The target was the DUF4369 domain-containing protein from Alloprevotella.

Target sequence: MRVFTTLLLLLISHSINAQQPFKGKFYSKSNHITLVLDLYESSIEVPGYSFLGKMNGYMKGNSSGDLYGVWLIVTHKVQANKATLRFVNDIGADTQEVEFTINSDGTYSYKAIGKNFIKKAIGRRLESIPALLKFELIGD

Starting antibody Fv, numbered sequentially along each chain: VH: QVQLVQSGAEVKKPGASVKVSCKASGYTFTKHFLHWVRQAPGQGLEWMGYIYPDVGFTKYNEKFKGKATMTSDTSASTAYMELSSLRSDDTAVYYCARLGRGKTPYLYWGQGTTVTVSS VL: DIVMTQSPSTLSASVGDRVTITCKASQSIGSFLAWYQQKPGKAPKLLISDASSLQSGVPSRFSGSGSGTEFTLTISSLQPDDFATYFCQQAHSSPTTFGQGTKLEIK

All structures and effects on binding described here were computed rather than measured, so they are at best informed guesses.

## Mutant 1

Our read on VH p.Lys31Glu and p.Tyr50Phe with VL p.Ala91Val was no real difference in predicted affinity. VH Glu31 kept the backbone hydrogen bond to target Ala93 but left target Thr95. VH Phe50, lacking a hydroxyl, still lay against target Leu52 without bonding to its backbone. Closer packing of VL Val91 on target Phe51 may have offset these losses. The starting design remained the reference.

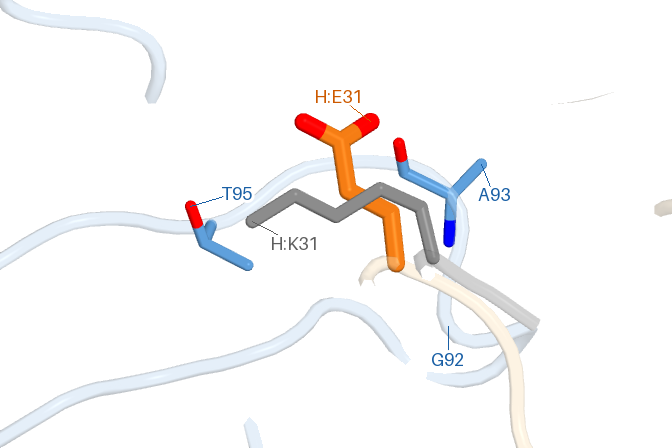
VH p.Lys31Glu near target Gly92, Ala93 and Thr95, with the old side chain gray, the new one orange and the target blue. These views use one predicted model apiece and draw its polar contacts as dashes; the text follows the consensus of the predictions, so the two can differ.

## Mutant 2

VH p.Phe33Leu with VL p.Ala91Ser and p.Ser93Ala was predicted to impair binding and was not kept. VH Phe33 had rested against target Ile91, whereas both VL residues had only grazed the target. The mutant could not be placed reliably, so loss of the ring was only a plausible cause.

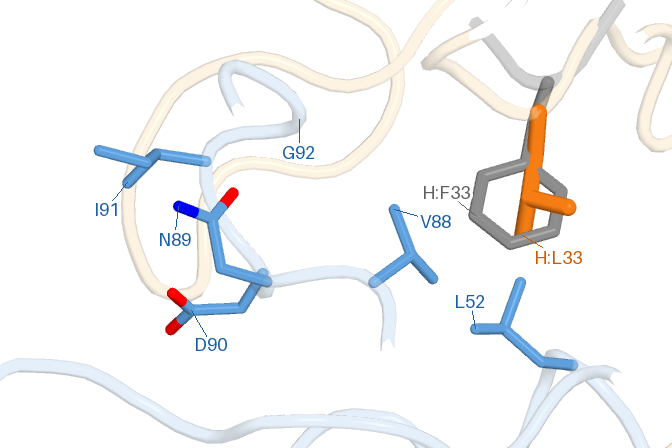
VH p.Phe33Leu with target Leu52, Val88, Asp90 and Ile91.

## Mutant 3

For VH p.Phe33Val, the computed verdict was strongly destabilizing for binding, and the reference stood. No dependable complex emerged, but this lone substitution showed that the position mattered. Valine is hydrophobic yet short, and probably could not fill the space beside target Ile91.

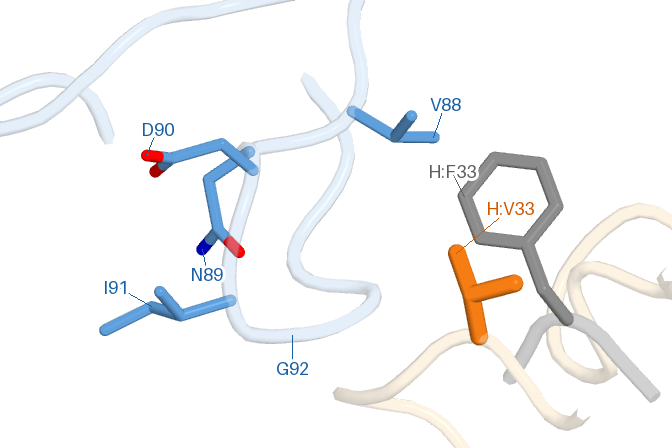
VH p.Phe33Val beside target residues Val88 to Gly92.

## Mutant 4

Put simply, VH p.Phe33Ser and p.Thr104Val with VL p.Ser93Leu and p.Ser94Trp were predicted to make the binder stick far less tightly. The binding geometry was uncertain, and none was kept. Losing the VH Phe33 ring was again a suspect, although a bulky tryptophan might also have disturbed the backbone hydrogen bond between VL Ser94 and target Ser50.

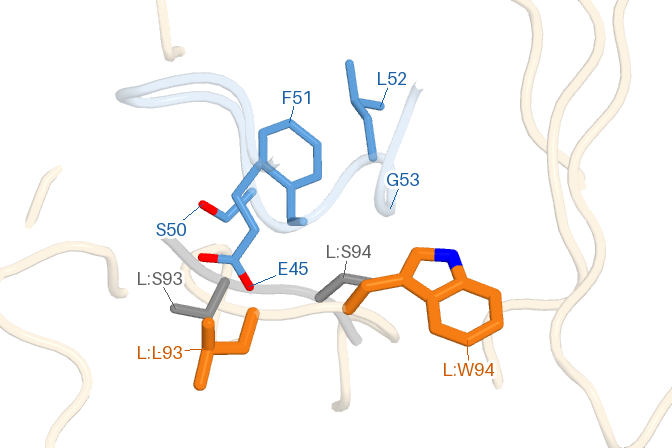
VL p.Ser94Trp and p.Ser93Leu with target Glu45, Ser50, Phe51 and Leu52.

## Mutant 5

We read VH p.Lys59Glu as a large loss in predicted affinity, and the reference was unchanged. The lysine had donated a hydrogen bond to the backbone of target Lys54. Glutamate is shorter, negatively charged and unable to donate that bond, which may explain the loss, though the mutant gave no trustworthy structure.

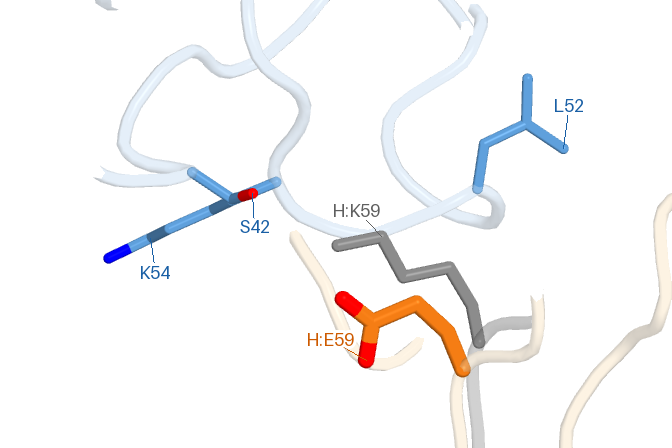
VH p.Lys59Glu with target Ser42, Leu52 and Lys54.

## Mutant 6

VL p.Phe32Trp made no appreciable difference to predicted binding and was not adopted. Either ring lay against target Gly48, so the larger one apparently found nothing more to grip.

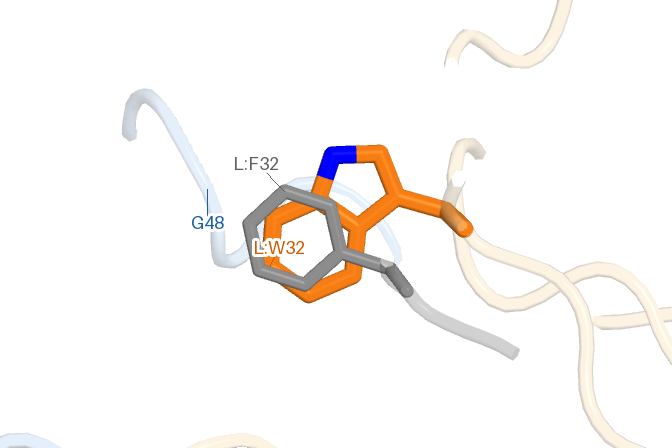
VL p.Phe32Trp beside target Gly48.

## Mutant 7

The computed verdict on VH p.Thr104Gly was stabilizing for binding, and this mutant became the reference. The threonine had made no consistent contact. The glycine brushed target Phe51, and neighbouring VH Lys103 now met target Gly48. Removing the branched side chain perhaps let CDR-H3 settle closer.

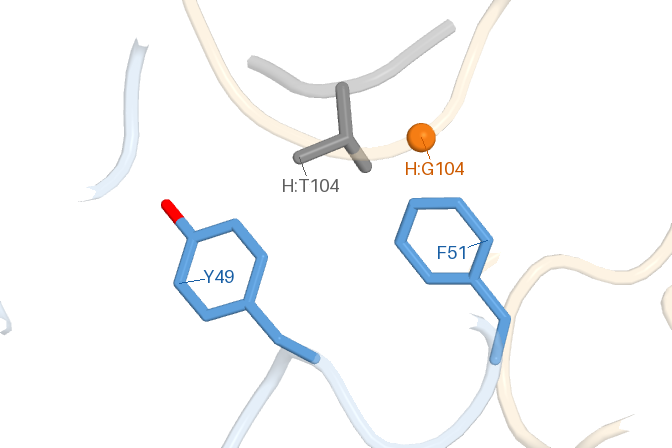
VH p.Thr104Gly with target Tyr49 and Phe51.

## Mutant 8

In short, VH p.Lys31Asn, p.Tyr52Phe and p.Asp54Glu with VL p.Ala91Ser were expected to tighten binding, and all four entered the reference. VH Lys31 had by then been hydrogen bonding to target Thr95, whereas the asparagine bonded to the backbone of target Ala93.

The others kept their partners: VH Phe52 on target Val74 and Val88, VH Glu54 in a salt bridge with target Arg86, and VL Ser91 on target Phe51. VL Thr96 also reached that phenylalanine, while VL Ser94 lost its bond to target Ser50. No single substitution could be credited.

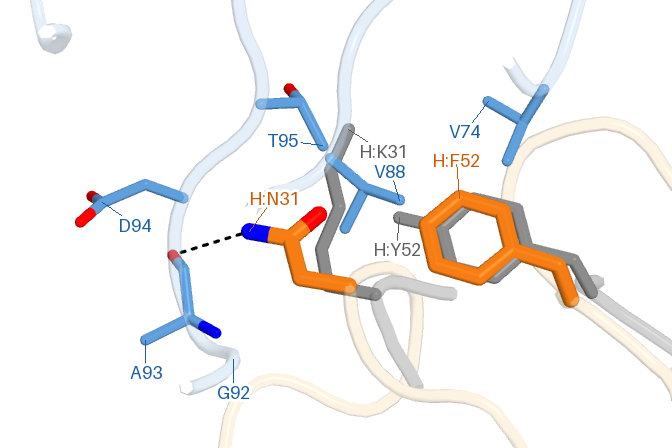
VH p.Lys31Asn and p.Tyr52Phe with target Val74, Val88, Ala93 and Thr95.

## Mutant 9

Our read on VL p.Ser91Trp was a gain in predicted affinity, and it was carried forward. Both residues contacted target Phe51, but the broad indole probably covered its ring better. Backbone hydrogen bonds also formed from VL His92 to target Phe51 and from VL Ser94 to target Ser50, although VL Thr96 lost its contact.

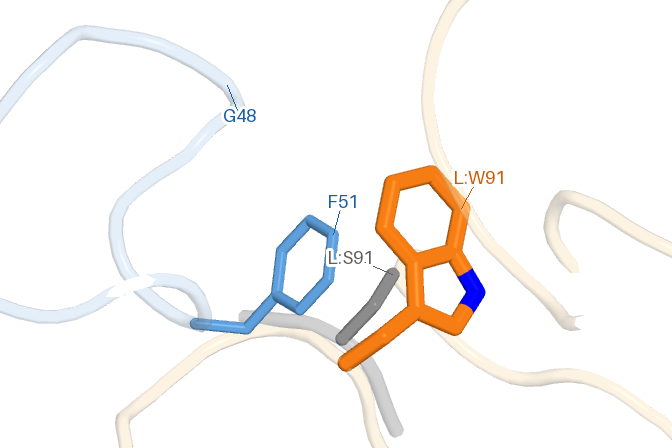
VL p.Ser91Trp with target Gly48 and Phe51.

## Mutant 10

VH p.Gly100Ile and p.Tyr106Ala with VL p.His92Tyr were predicted to improve binding, giving a new reference. Their own contacts did not explain this: neither VH position engaged the target steadily before or after, and VL Tyr92 lost the backbone bond to target Phe51. The benefit may have been indirect, since VH Phe57 gained contact with target Met55, and VH Arg101 with target Ile91.

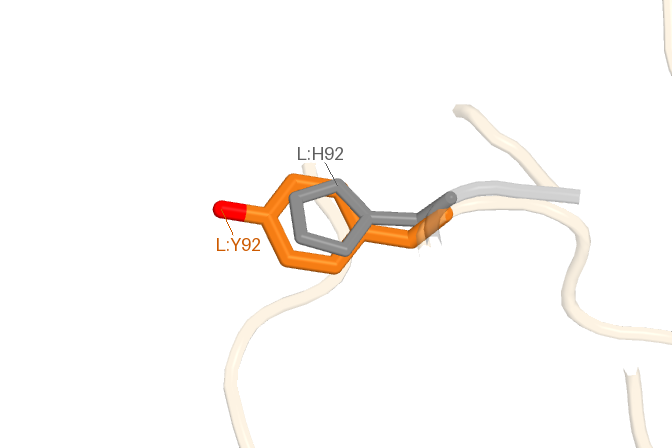
VL p.His92Tyr, with no target residue near enough to be drawn.

## Mutant 11

For VH p.Asn31Leu, p.Glu54Leu, p.Val55His and p.Lys103Ile, the computed verdict was strongly destabilizing for binding. The reference stood, and the mutant's placement was unresolved. Leucine could not reproduce the salt bridge from VH Glu54 to target Arg86, or the side-chain hydrogen bond from VH Asn31 to target Ala93. Histidine may also have fitted poorly where VH Val55 had met target Val74 and Thr75. Any of these could have contributed.

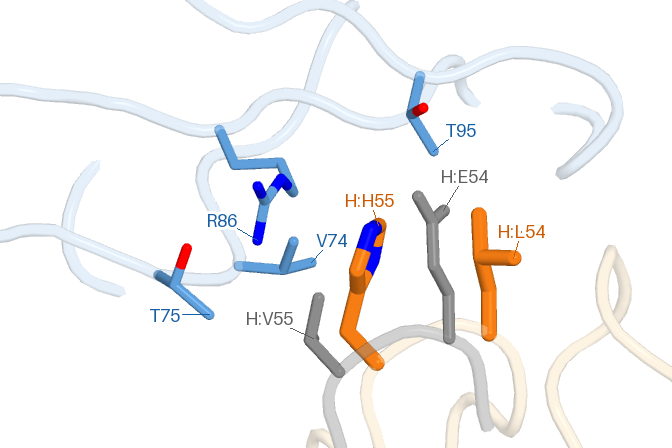
VH p.Val55His and p.Glu54Leu with target Val74, Thr75, Arg86 and Thr95.

## Mutant 12

Put simply, VH p.Tyr50Phe, p.Phe52Tyr, p.Leu99Val and p.Gly102Thr were predicted to loosen binding greatly, and were dropped. VH Phe50 lost the hydrogen bond to target Leu52, and VH Val99 fell short of target Phe51. VH Thr102 touched target Asp90 and Ile91 but lacked the glycine's backbone bond to that aspartate. VH Tyr52 packed as the phenylalanine had. Because VH Phe50 and Tyr52 had been tolerated earlier, the two CDR-H3 substitutions seemed the likelier causes.

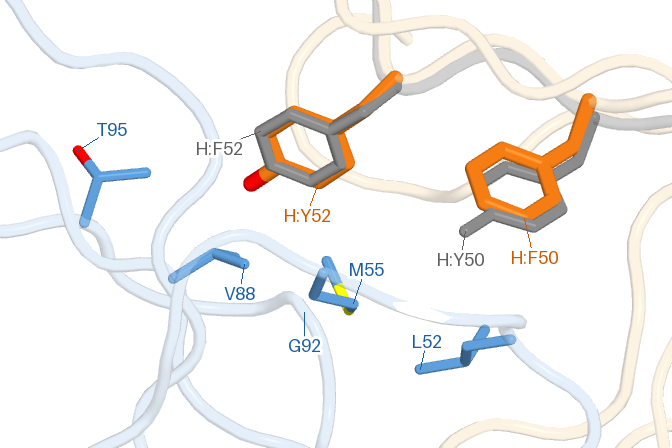
VH p.Phe52Tyr and p.Tyr50Phe with target Leu52, Met55, Val88 and Thr95.

## Mutant 13

We read the reversion VL p.Trp91Ser as a loss in predicted affinity, so tryptophan stayed. Serine only skimmed target Phe51, supporting the inference from mutant 9 that this ring suited a large aromatic partner.

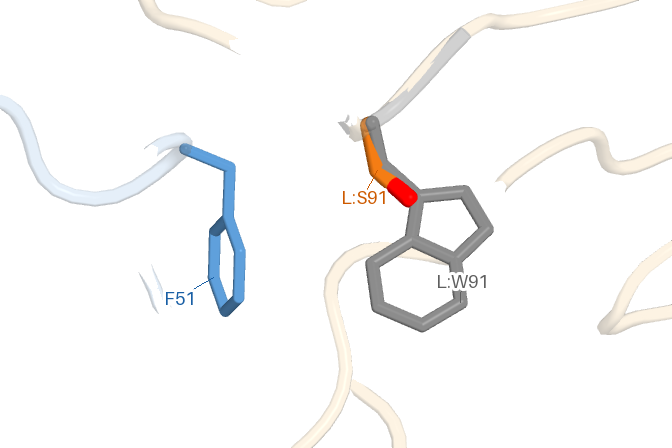
VL p.Trp91Ser beside target Phe51.

## Mutant 14

VH p.Tyr50Asp, p.Phe52Leu and p.Arg101Asn were predicted to impair binding severely and were not retained. In the reference, VH Tyr50 had engaged target Leu52, VH Phe52 had covered target Val88 and Thr95, and VH Arg101 had lain along target Ile91 and Gly92. Smaller side chains probably gave up much of this packing, but no reliable complex was available to check.

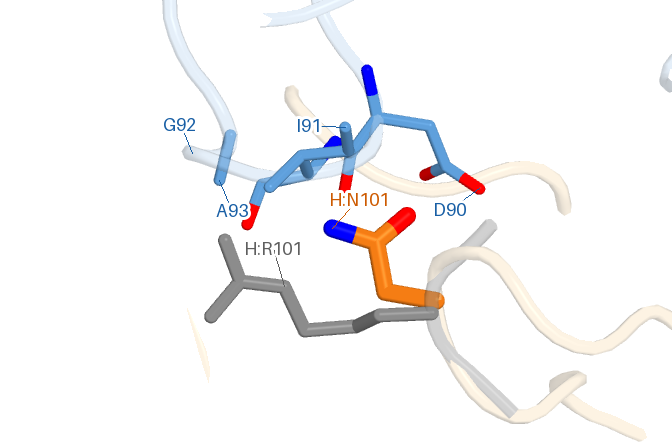
VH p.Arg101Asn, overlaid on the reference pose, with target residues Asp90 to Ala93.

## Mutant 15

The computed verdict on VH p.His32Thr with VL p.Phe32Tyr and p.Ser93Arg was stabilizing for binding, and all three were kept. VL Ser93 had lightly touched target Ser50 and Phe51, whereas the long, positive arginine formed a salt bridge with target Glu45. VH Thr32 gave up a faint contact with target Ala93, VL Tyr32 grazed target Gly48, and VH Phe33 reached target Leu72. The salt bridge was a plausible explanation but was not tested alone.

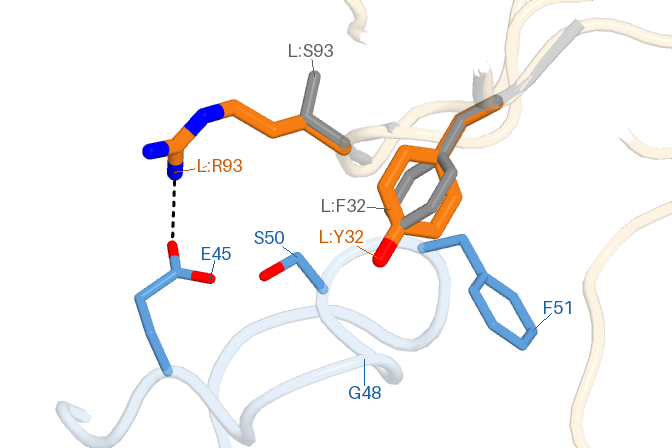
VL p.Ser93Arg and p.Phe32Tyr with target Glu45, Gly48, Ser50 and Phe51.

## Resulting design

Mutant 15 was the best overall, with a confidently modelled interface and far better predicted binding than the start. Its new residues were VH Asn31, Thr32, Phe52, Glu54, Ile100, Gly104 and Ala106, and VL Tyr32, Trp91, Tyr92 and Arg93.

Final sequence: VH: QVQLVQSGAEVKKPGASVKVSCKASGYTFTNTFLHWVRQAPGQGLEWMGYIFPEVGFTKYNEKFKGKATMTSDTSASTAYMELSSLRSDDTAVYYCARLIRGKGPALYWGQGTTVTVSS VL: DIVMTQSPSTLSASVGDRVTITCKASQSIGSYLAWYQQKPGKAPKLLISDASSLQSGVPSRFSGSGSGTEFTLTISSLQPDDFATYFCQQWYRSPTTFGQGTKLEIK

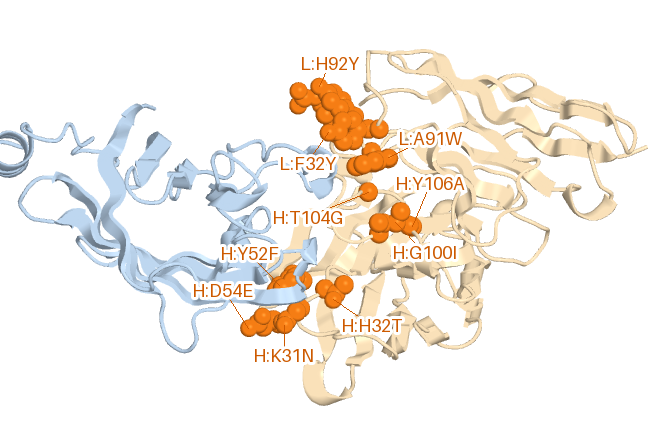
The final complex, with the target pale blue, the binder pale orange and side chains that differ from the start as orange spheres.

## What the predictions favored

The predictions favored aromatic side chains over the target's hydrophobic patches: VH Phe33 on target Leu52, Leu72 and Val88, VH Phe52 on target Val74 and Val88, and VL Trp91, alongside VH Leu99, on target Phe51. VH Val55 and Phe57 extended this packing.

Around these, the favored design placed hydrogen-bond donors at VH Asn31, Tyr50 and Lys59 against the target backbone. It also matched charges, pairing VH Glu54 with target Arg86, VH Arg101 with target Asp90, and VL Arg93 with target Glu45. The backbones of VH Gly102 and VL Ser94 bonded to target Asp90 and Ser50, respectively.

Single substitutions supported VH Phe33, Lys59 and Gly104 and VL Trp91 most directly. The predictions argued against shrinking either of those rings or making VH Lys59 acidic. Less certainly, since the substitutions came in groups, they disfavored replacing polar contacts with leucine, shortening VH Tyr50, Phe52, Leu99 or Arg101, and adding a side chain at VH Gly102.